# Mutating a minibinder against PapX

PapX is a helix-turn-helix transcriptional regulator from Escherichia coli.

Target sequence: MNNTDLLEKIIRHQQNKDPAYPFREHLLMQLCIRVNKKIQNSTSEFFGAYGINHSVYMVLAILSMEEQHCLSPSEISQKLQFTRTNITRITDFLEKAGYIKRTDSREDRRTKKISLTSEGMFFIQRLTLAQNTYLKELWSNLTCDECEMFEVISKKLLAHFSDI

Starting binder, 64 residues: SSWDNLNLNPTEEEYDALEQIFDDYVAAEDRGDYAEARRLLDELRASGFLGGFMMAELYAPLAQ

Backbone model:
């Protein structure tokens, strides 16, 4: 089912009533929102099948990328721009799942470090491989030229929106 | 926000019904039956097919 035709009919109706009504700009806004929502739902389903969400994934991912697989809550908060309350909630969940552990830091005796357990490392490694396949499928309907164009356009939009 | 309630995947039957609702709305508006036009927009809004900004624009002429 393609809802684009009805969407265009509705936008054109408004333009027929007001020739200054910006048809393309309304269509672009609607397409971006609908594509983004579909991607969000798709990624939510993907992570949900593994018992996690995107925020939990991000914490696991940055831990796996560190040379020692270890970060303080402050470092995680700074890297991900999450509040300390969110980091505590996510790390409590991950500890209960057996994917992380908290240990005392030799470098800062008053700060506990968050590190991956063996099970956590295996989980993120398997999830990363599955995510690669999922991402290939997610974008598989686009040609190489379409991917290149979308990348260029997306970077232009992100630069513009950073002023907000 | 208006974007959270979108119906991203209407079934073929839902899509056909939404198109009929919109066509009926246009006809009601064209003949000046603004009470019927508003009822039809209420159905369109309930479907979640359009966000609140576009729905507000469709309602605006009927408030006259």
């Amino acid at each position: 089912m393609n809802n684009t035709d009805l969407l265009e009919k509705i936008i054109r109706h408004q333009q027929n009533k007001d020739p200054a009504y910006p048809f393309r700009e309304h269509l672009l806004m609607q397409l971006c929102i609908r594509v983004n929502k579909k991607i969000q739902n798709s990624t939510s389903e993907f992570f949900g099948a593994y018992g996690i969400n995107h925020s939990v994934y991000m914490v696991l991912a940055i831990l796996s990328m560190e040379e020692q697989h270890c970060l303080s809550p402050s470092e995680i908060s700074q890297k991900l721009q999450f509040t300390r309350t969110n980091i505590t909630r996510i790390t409590d969940f991950l500890e209960k799942a057996g994917y992380i552990k908290r240990t005392d830091s030799r470098e800062d005796r008053r700060t506990k470090k968050i590190s991956l357990t063996s099970e956590g490392m295996f989980f993120i490694q398997r999830l990363t491989l599955a995510q690669n396949t999922y991402l290939k499928e997610l974008w598989s309907n686009l040609t190489c030229d379409e991917c290149e164009m979308f990348e260029v356009i997306s970077k232009k939009l992100l630069a513009h929106f950073s002023d907000i | 926000s208006s974007w959270d309630n979108l119906n991203l995947n209407p079934t073929e039957e839902e899509y056909d019904a939404l198109e009929q609702i919109f066509d009926d709305y246009v006809a009601a508006e064209d003949r000046g039956d603004y009470a019927e036009a508003r009822r039809l927009l209420d159905e369109l809004r309930a479907s979640g097919f359009l966000g609140g900004f576009m729905m507000a624009e469709l309602y605006a002429p009927l408030a006259q």

The site on PapX is mostly helical and begins at the N-terminus. It offers hydrophobic L6, L7 and I10, a polar flank of K9, H13 and K17, a loop bearing Y21, and a stretch running from H26 to the basic R34, K37 and K38.

All structures and outcomes here are computed, not measured. Each candidate adds mutations to the working design, the best binder so far, and replaces it only if predicted to improve on it.

## F22→Y/P61→Q

Binder F22, in helix 1, rests against target K9, I10 and H13, while loop residue P61 grazes target K17. Versus the working design, this pair is predicted to bind worse. No reliable pose emerges. The added hydroxyl may be awkward to bury near target I10, but either mutation could be responsible.

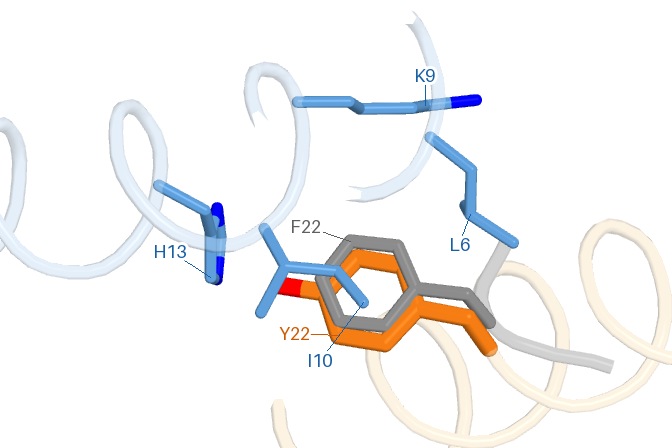
F22→Y beside target L6, K9, I10 and H13, with the old side chain gray, the new one orange and target residues blue. Here and below, any dashes link polar atoms that lie close in one sampled model; the text counts only contacts that most of the models share.

## E12→D/E57→F

Binder E12, in helix 1, touches target M1; E57, in helix 3, lies against target Y21 and hydrogen-bonds to it. The variant is modelled to engage PapX less strongly than the working design. Its placement is uncertain, but phenylalanine cannot supply glutamate's hydrogen bond, which may matter.

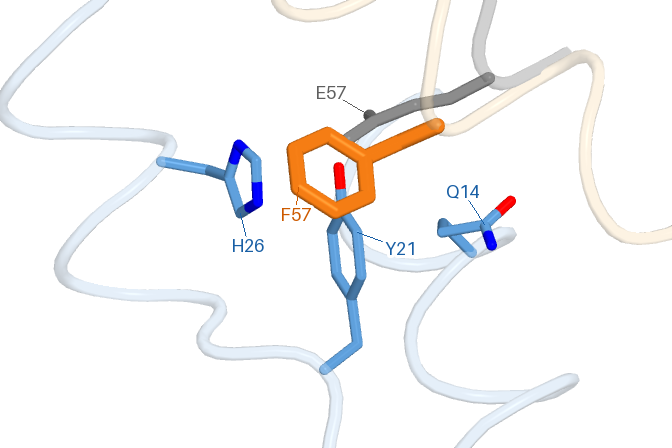
E57→F near target Q14, Y21 and H26.

## N7→Y/F22→M

Binder loop residue N7 brushes target R34, and F22 covers target K9, I10 and H13. This candidate is expected to lose affinity. It has no dependable pose; flexible methionine may be a poor substitute for a flat ring.

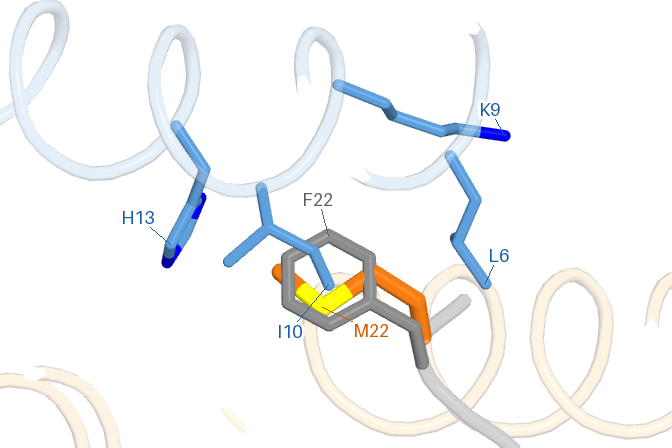
F22→M near target L6, K9, I10 and H13.

## W3→D/E12→D/E57→H

Binder loop residue W3 leans on target I33, while E12 and E57 meet target M1 and Y21. The binder bearing these mutations is predicted to stick worse than the working design. Without a trustworthy pose, contacts cannot explain the loss.

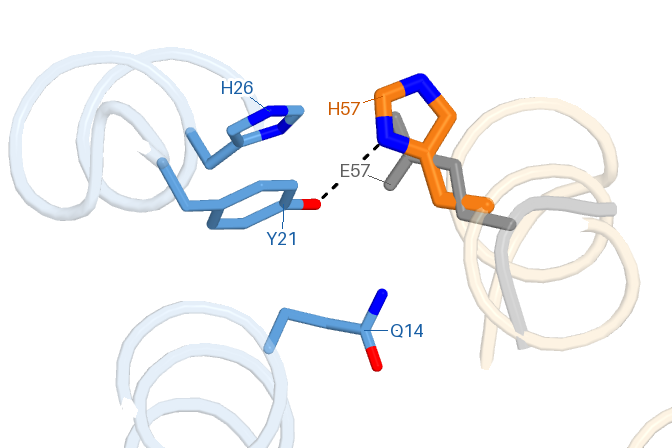
E57→H near target Q14, Y21 and H26.

## L6→V/Y15→E/E57→Q

Binder loop residue L6 skims target I33, and E57 bonds to target Y21. Binder Y15, in helix 1, lies over target N2, N3 and L6, hydrogen-bonding to their stretch of backbone. The computed outcome for engagement is a loss. The pose is unresolved, though removing tyrosine's broad surface is a plausible cause.

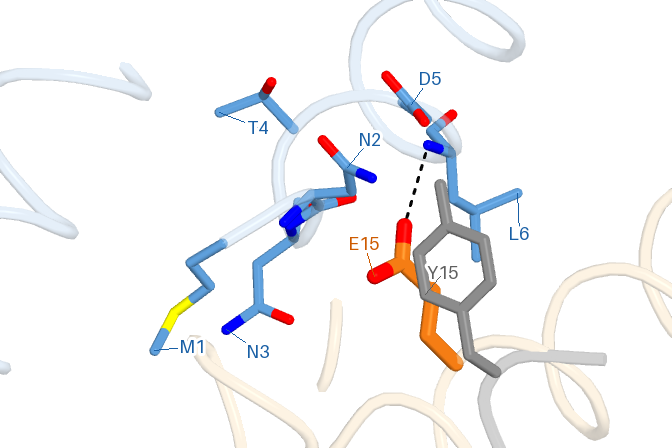
Y15→E near target residues M1 through L6.

## D23→E/E29→F

On binder helix 1, D23 forms a salt bridge with target K9, and E29 pairs with target K17 and hydrogen-bonds to target H13. Predicted binding deteriorates, with no convincing pose. Lengthening one acid and removing the other may disturb this polar flank. The starting sequence remains the working design.

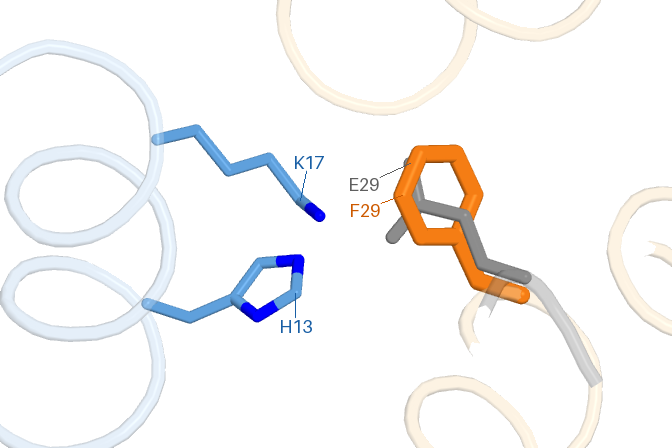
E29→F near target H13 and K17.

## W3→D/L44→F

Binder W3 touches target I33, whereas L44, in helix 2, has no lasting contact with PapX. Versus the working design, the pair is predicted to bind better, and both mutations are carried forward.

Binder D3 gives up the I33 contact, but F44 reaches target I10. Binder N9 also gains a hydrogen bond to the backbone of target R34, and Y25 settles against target H13. The larger ring probably fills space over the hydrophobic patch, although its effect is not isolated.

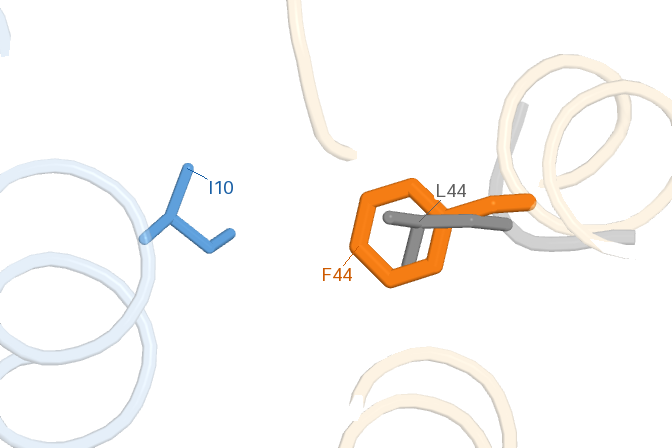
L44→F beside target I10.

## S1→D/E29→H

Binder S1, at the chain's tip, has no target partner; E29 bonds to target H13 and K17. The variant is modelled to engage PapX about as strongly as the working design and is not adopted. Binder H29 loses those interactions, while the backbones of D4 and L8 gain bonds to target K37 and K38 as other loop contacts go. The K17 salt bridge seems dispensable here.

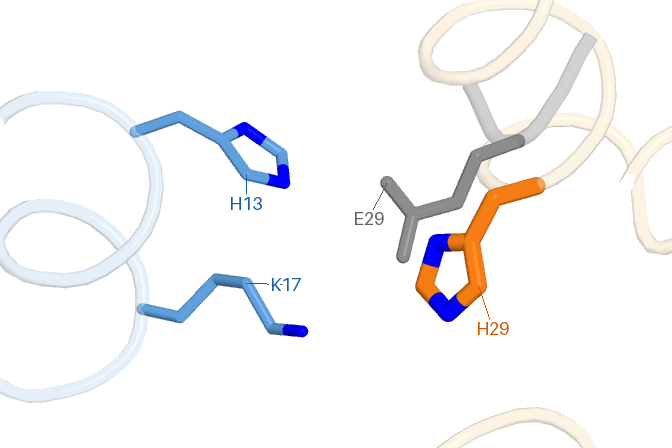
E29→H near target H13 and K17.

## M54→F/E57→F

On binder helix 3, M54 contacts target Q30 and E57 bonds to target Y21. This variant is expected to lose affinity. No clear pose results. Rings one helical turn apart might crowd this partly polar surface, besides sacrificing the hydrogen bond.

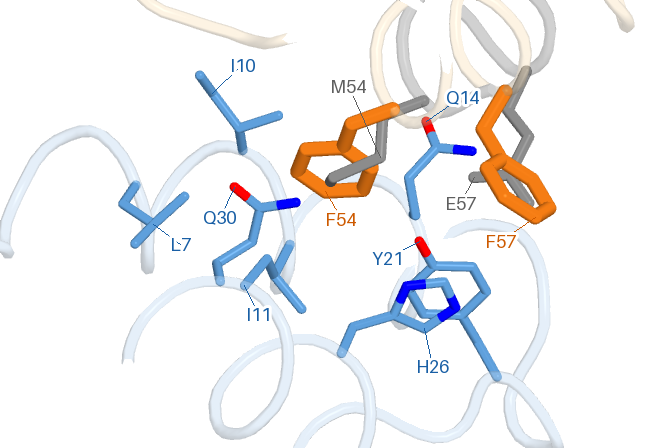
M54→F/E57→F among target L7, I10, Q14, Y21 and Q30.

## E12→D/M54→L

Binder E12 no longer contacts PapX consistently, and M54 rests on target Q30. The binder bearing this pair is predicted to stick worse than the working design. Its D12 stays free, and L54 meets target I10 instead of Q30. Methionine's longer, unbranched reach may suit this spot better.

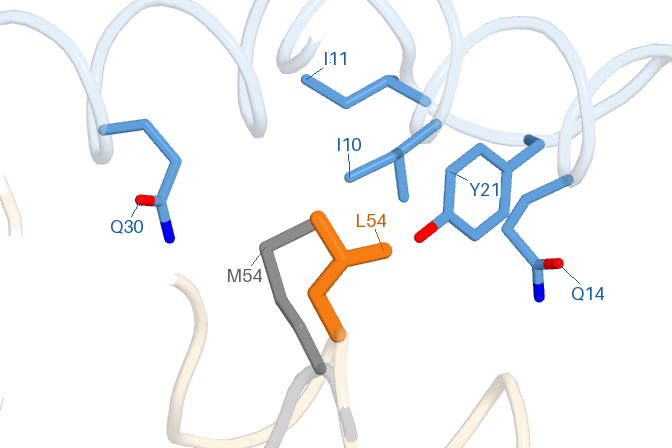
M54→L near target I10, I11, Q14, Y21 and Q30.

## D4→N/E19→W

Binder loop residue D4 has no stable partner; E19, in helix 1, touches target L6 and forms a salt bridge with target K9. The computed outcome is a slight improvement, and both mutations are kept. Binder N4 now touches target K37, and W19 spreads over target D5, L6 and K9. Added packing may just outweigh the lost charge pair.

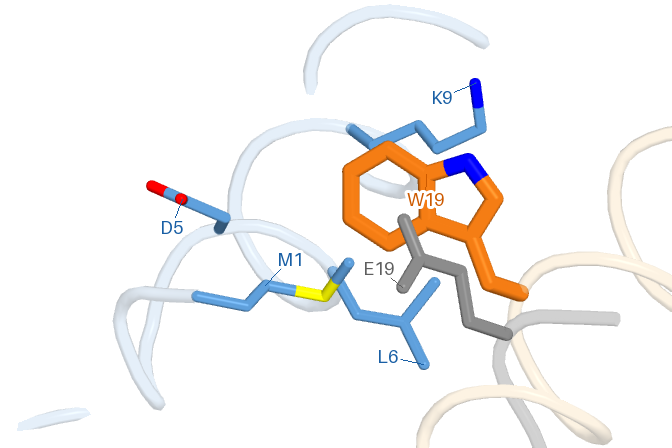
E19→W near target M1, D5, L6 and K9.

## W19→E/D30→E

Binder W19 covers target D5, L6 and K9; D30, further along helix 1, is off the interface. Predicted binding deteriorates. Binder E19 regains its salt bridge to target K9, while L8 loses its packing against target K38. The contacts do not reveal which mutation is costly.

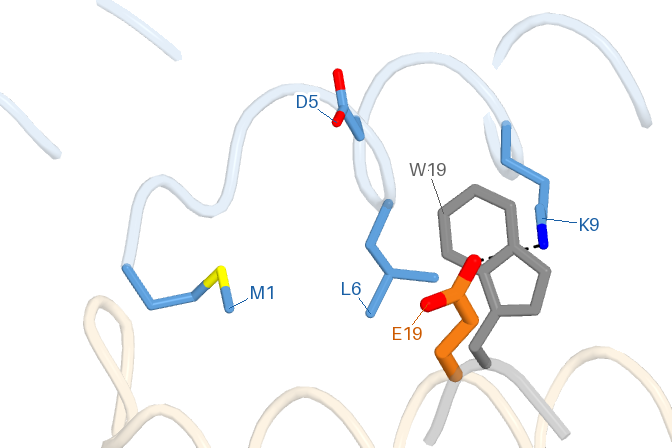
W19→E near target M1, D5, L6 and K9.

## N5→D/W19→E/R45→N

The same reversal removes the ring from target D5, L6 and K9, now with mutations at binder N5 (loop) and R45 (helix 2), both off the interface. Versus the working design, this candidate is predicted to bind about equally well and is not kept. Binder E19 again pairs with target K9, and the other new residues stay free. Tryptophan therefore appears nonessential.

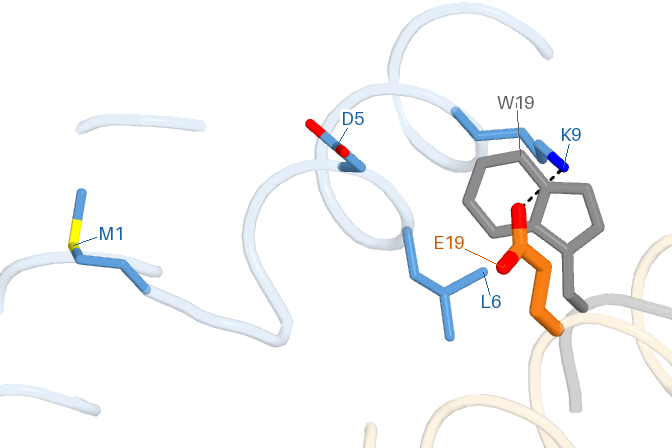
W19→E beside target M1, D5, L6 and K9.

## N4→D/G52→P/A56→S

Binder N4 touches target K37; G52 and A56, in helix 3, make no persistent target contact. The variant is modelled to engage PapX slightly more strongly and becomes the working design. None of the new residues holds onto the target, so contacts do not explain the gain. Proline might stiffen the beginning of the helix.

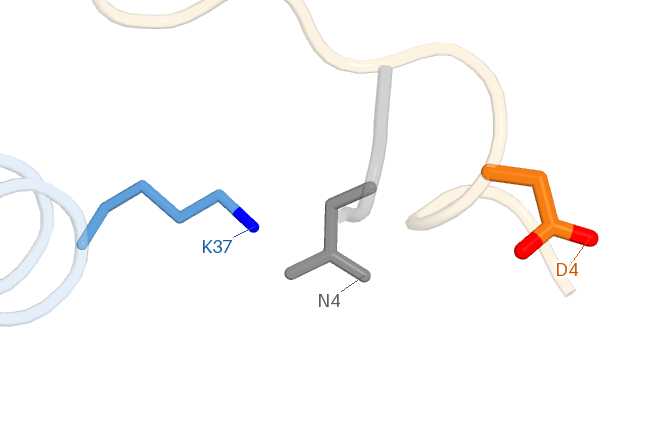
N4→D near target K37.

## W19→E/F53→E/E57→F

Binder W19 lies on target D5, L6 and K9; in helix 3, F53 grazes target H26 and E57 bonds to target Y21. This variant is expected to suffer a large loss of affinity.

Binder E19 recovers its salt bridge, and E53 finds no partner. Binder F57 touches target Y21 and H26 and makes a backbone hydrogen bond to target Q14, but the bond to Y21 is gone. Binder F49 also leaves target L7. Aromatic packing may not replace what E57 provides, though the new charge at position 53 could also hurt.

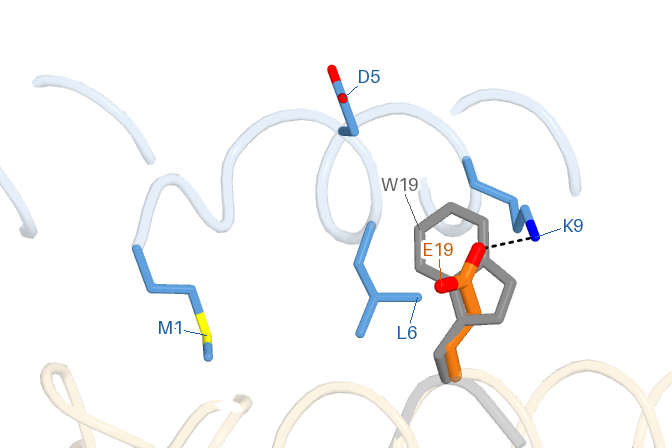
W19→E with target M1, D5, L6 and K9.

## N9→Q/Y25→T/M54→S

Binder N9 (loop) brushes target K38, Y25 (helix 1) skims target H13 and K17, and M54 contacts target Q30. The binder bearing these mutations is predicted to stick far worse than the working design. It cannot be placed reliably; shrinking both Y25 and M54 may leave gaps at the interface or within the fold.

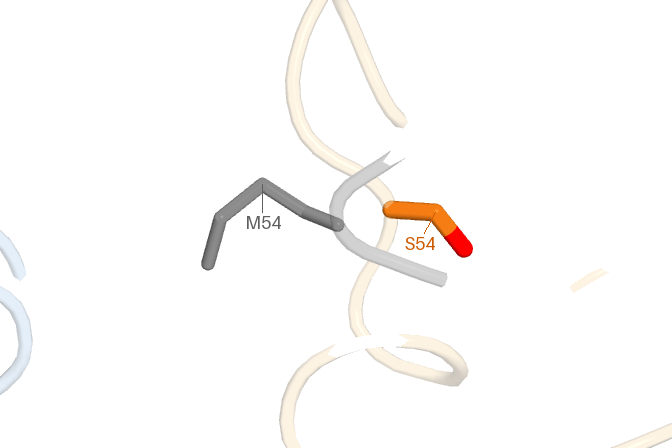
M54→S, with the old binder laid onto the new pose and no target residue close enough to draw.

## S1→N/P10→F/W19→E

In the binder's opening loop, S1 is free and P10 only just reaches target N3; W19 covers target D5, L6 and K9. The computed outcome is a slight improvement, and all three mutations are carried forward.

Neither new loop residue holds PapX. Binder E19 pairs with target K9 and touches target M1, whose backbone gains a bond from binder D16. Binder L18 and M54 reach target L6 and L7 respectively, although Y15 leaves target L6. Because W19→E accompanies mixed outcomes, the gain may reflect the altered loop reseating helix 1.

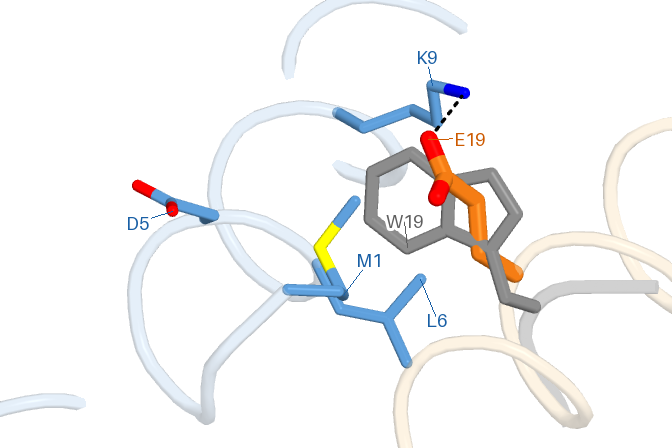
W19→E alongside target M1, D5, L6 and K9.

## L8→Y/F49→I

Both positions lie in binder loops: L8 runs along target R34, K37 and K38, and F49 nestles among target N3, L6, L7 and I10. Predicted binding deteriorates sharply. Binder Y8 preserves leucine's contacts, whereas I49 keeps only target L6 and its backbone bond to target R34. The smaller side chain probably underfills the hydrophobic patch, though a cost from Y8 is not excluded.

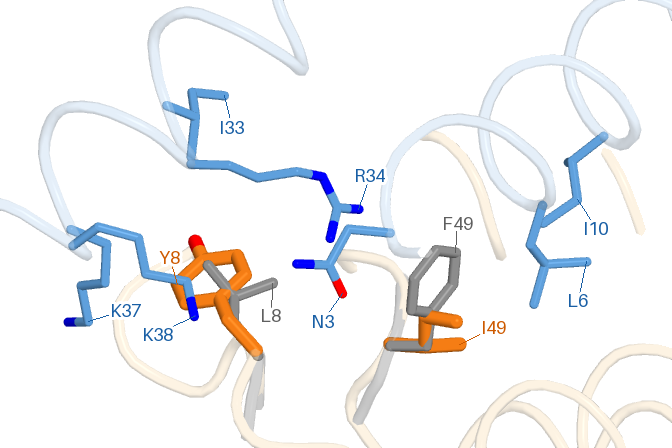
L8→Y/F49→I among target N3, L6, I10, R34, K37 and K38.

## Y25→N/V26→H/E57→S

On binder helix 1, Y25 grazes target H13 and K17, and V26 rests on target H13; binder E57 bonds to target Y21. Versus the working design, this candidate is predicted to bind far worse. Binder H26 adds a hydrogen bond to target H13, but N25 disengages and S57 scarcely reaches target Q14 and Y21. Serine is probably too short to do glutamate's job, although Y25→N may share the blame.

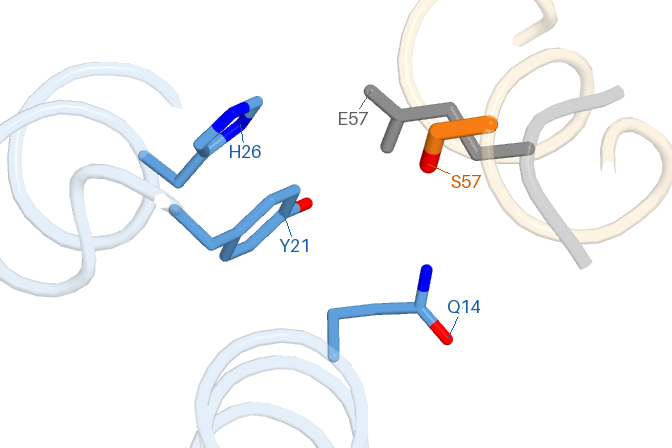
E57→S near target Q14, Y21 and H26.

## The resulting design

Best binder overall: NSDDNLNLNFTEEEYDALEQIFDDYVAAEDRGDYAEARRLLDEFRASGFLGPFMMSELYAPLAQ

It carries S1→N/W3→D/P10→F/L44→F/G52→P/A56→S, with positions 4 and 19 back at their original residues. It is predicted to bind far better than the start, with moderate confidence in the modelled interface.

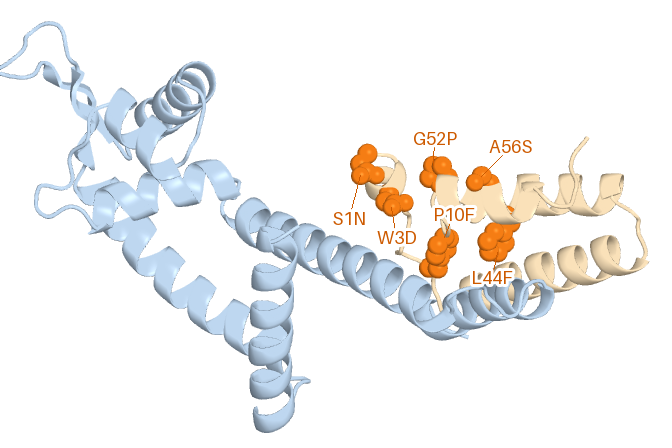
The final complex, with PapX pale blue, the binder pale orange and side chains that differ from the start as orange spheres.

## What PapX wants from a binder

The predictions favor an aromatic core around target I10, built from binder F22, F44 and F49 and supported by L50 and L58. Binder L18 extends this hydrophobic cover to target L6, and the long, flexible M54 spans target L7 and Q30.

Around that core, the favored design places acids at binder positions 19 and 23 to meet target K9, and glutamate at 57 to hydrogen-bond with target Y21. Binder Y15 covers the target's N-terminus, while L8 and the nearby backbone hold target R34, K37 and K38. There is some latitude: binder position 19 also accepts tryptophan, and 29 tolerates histidine.

The predictions argue against replacing binder F22, M54 or E57, or removing the rings of Y15, Y25 or F49. Every candidate doing so fares worse, but each also carries other mutations, so these preferences remain inferences, with E57 supported most often.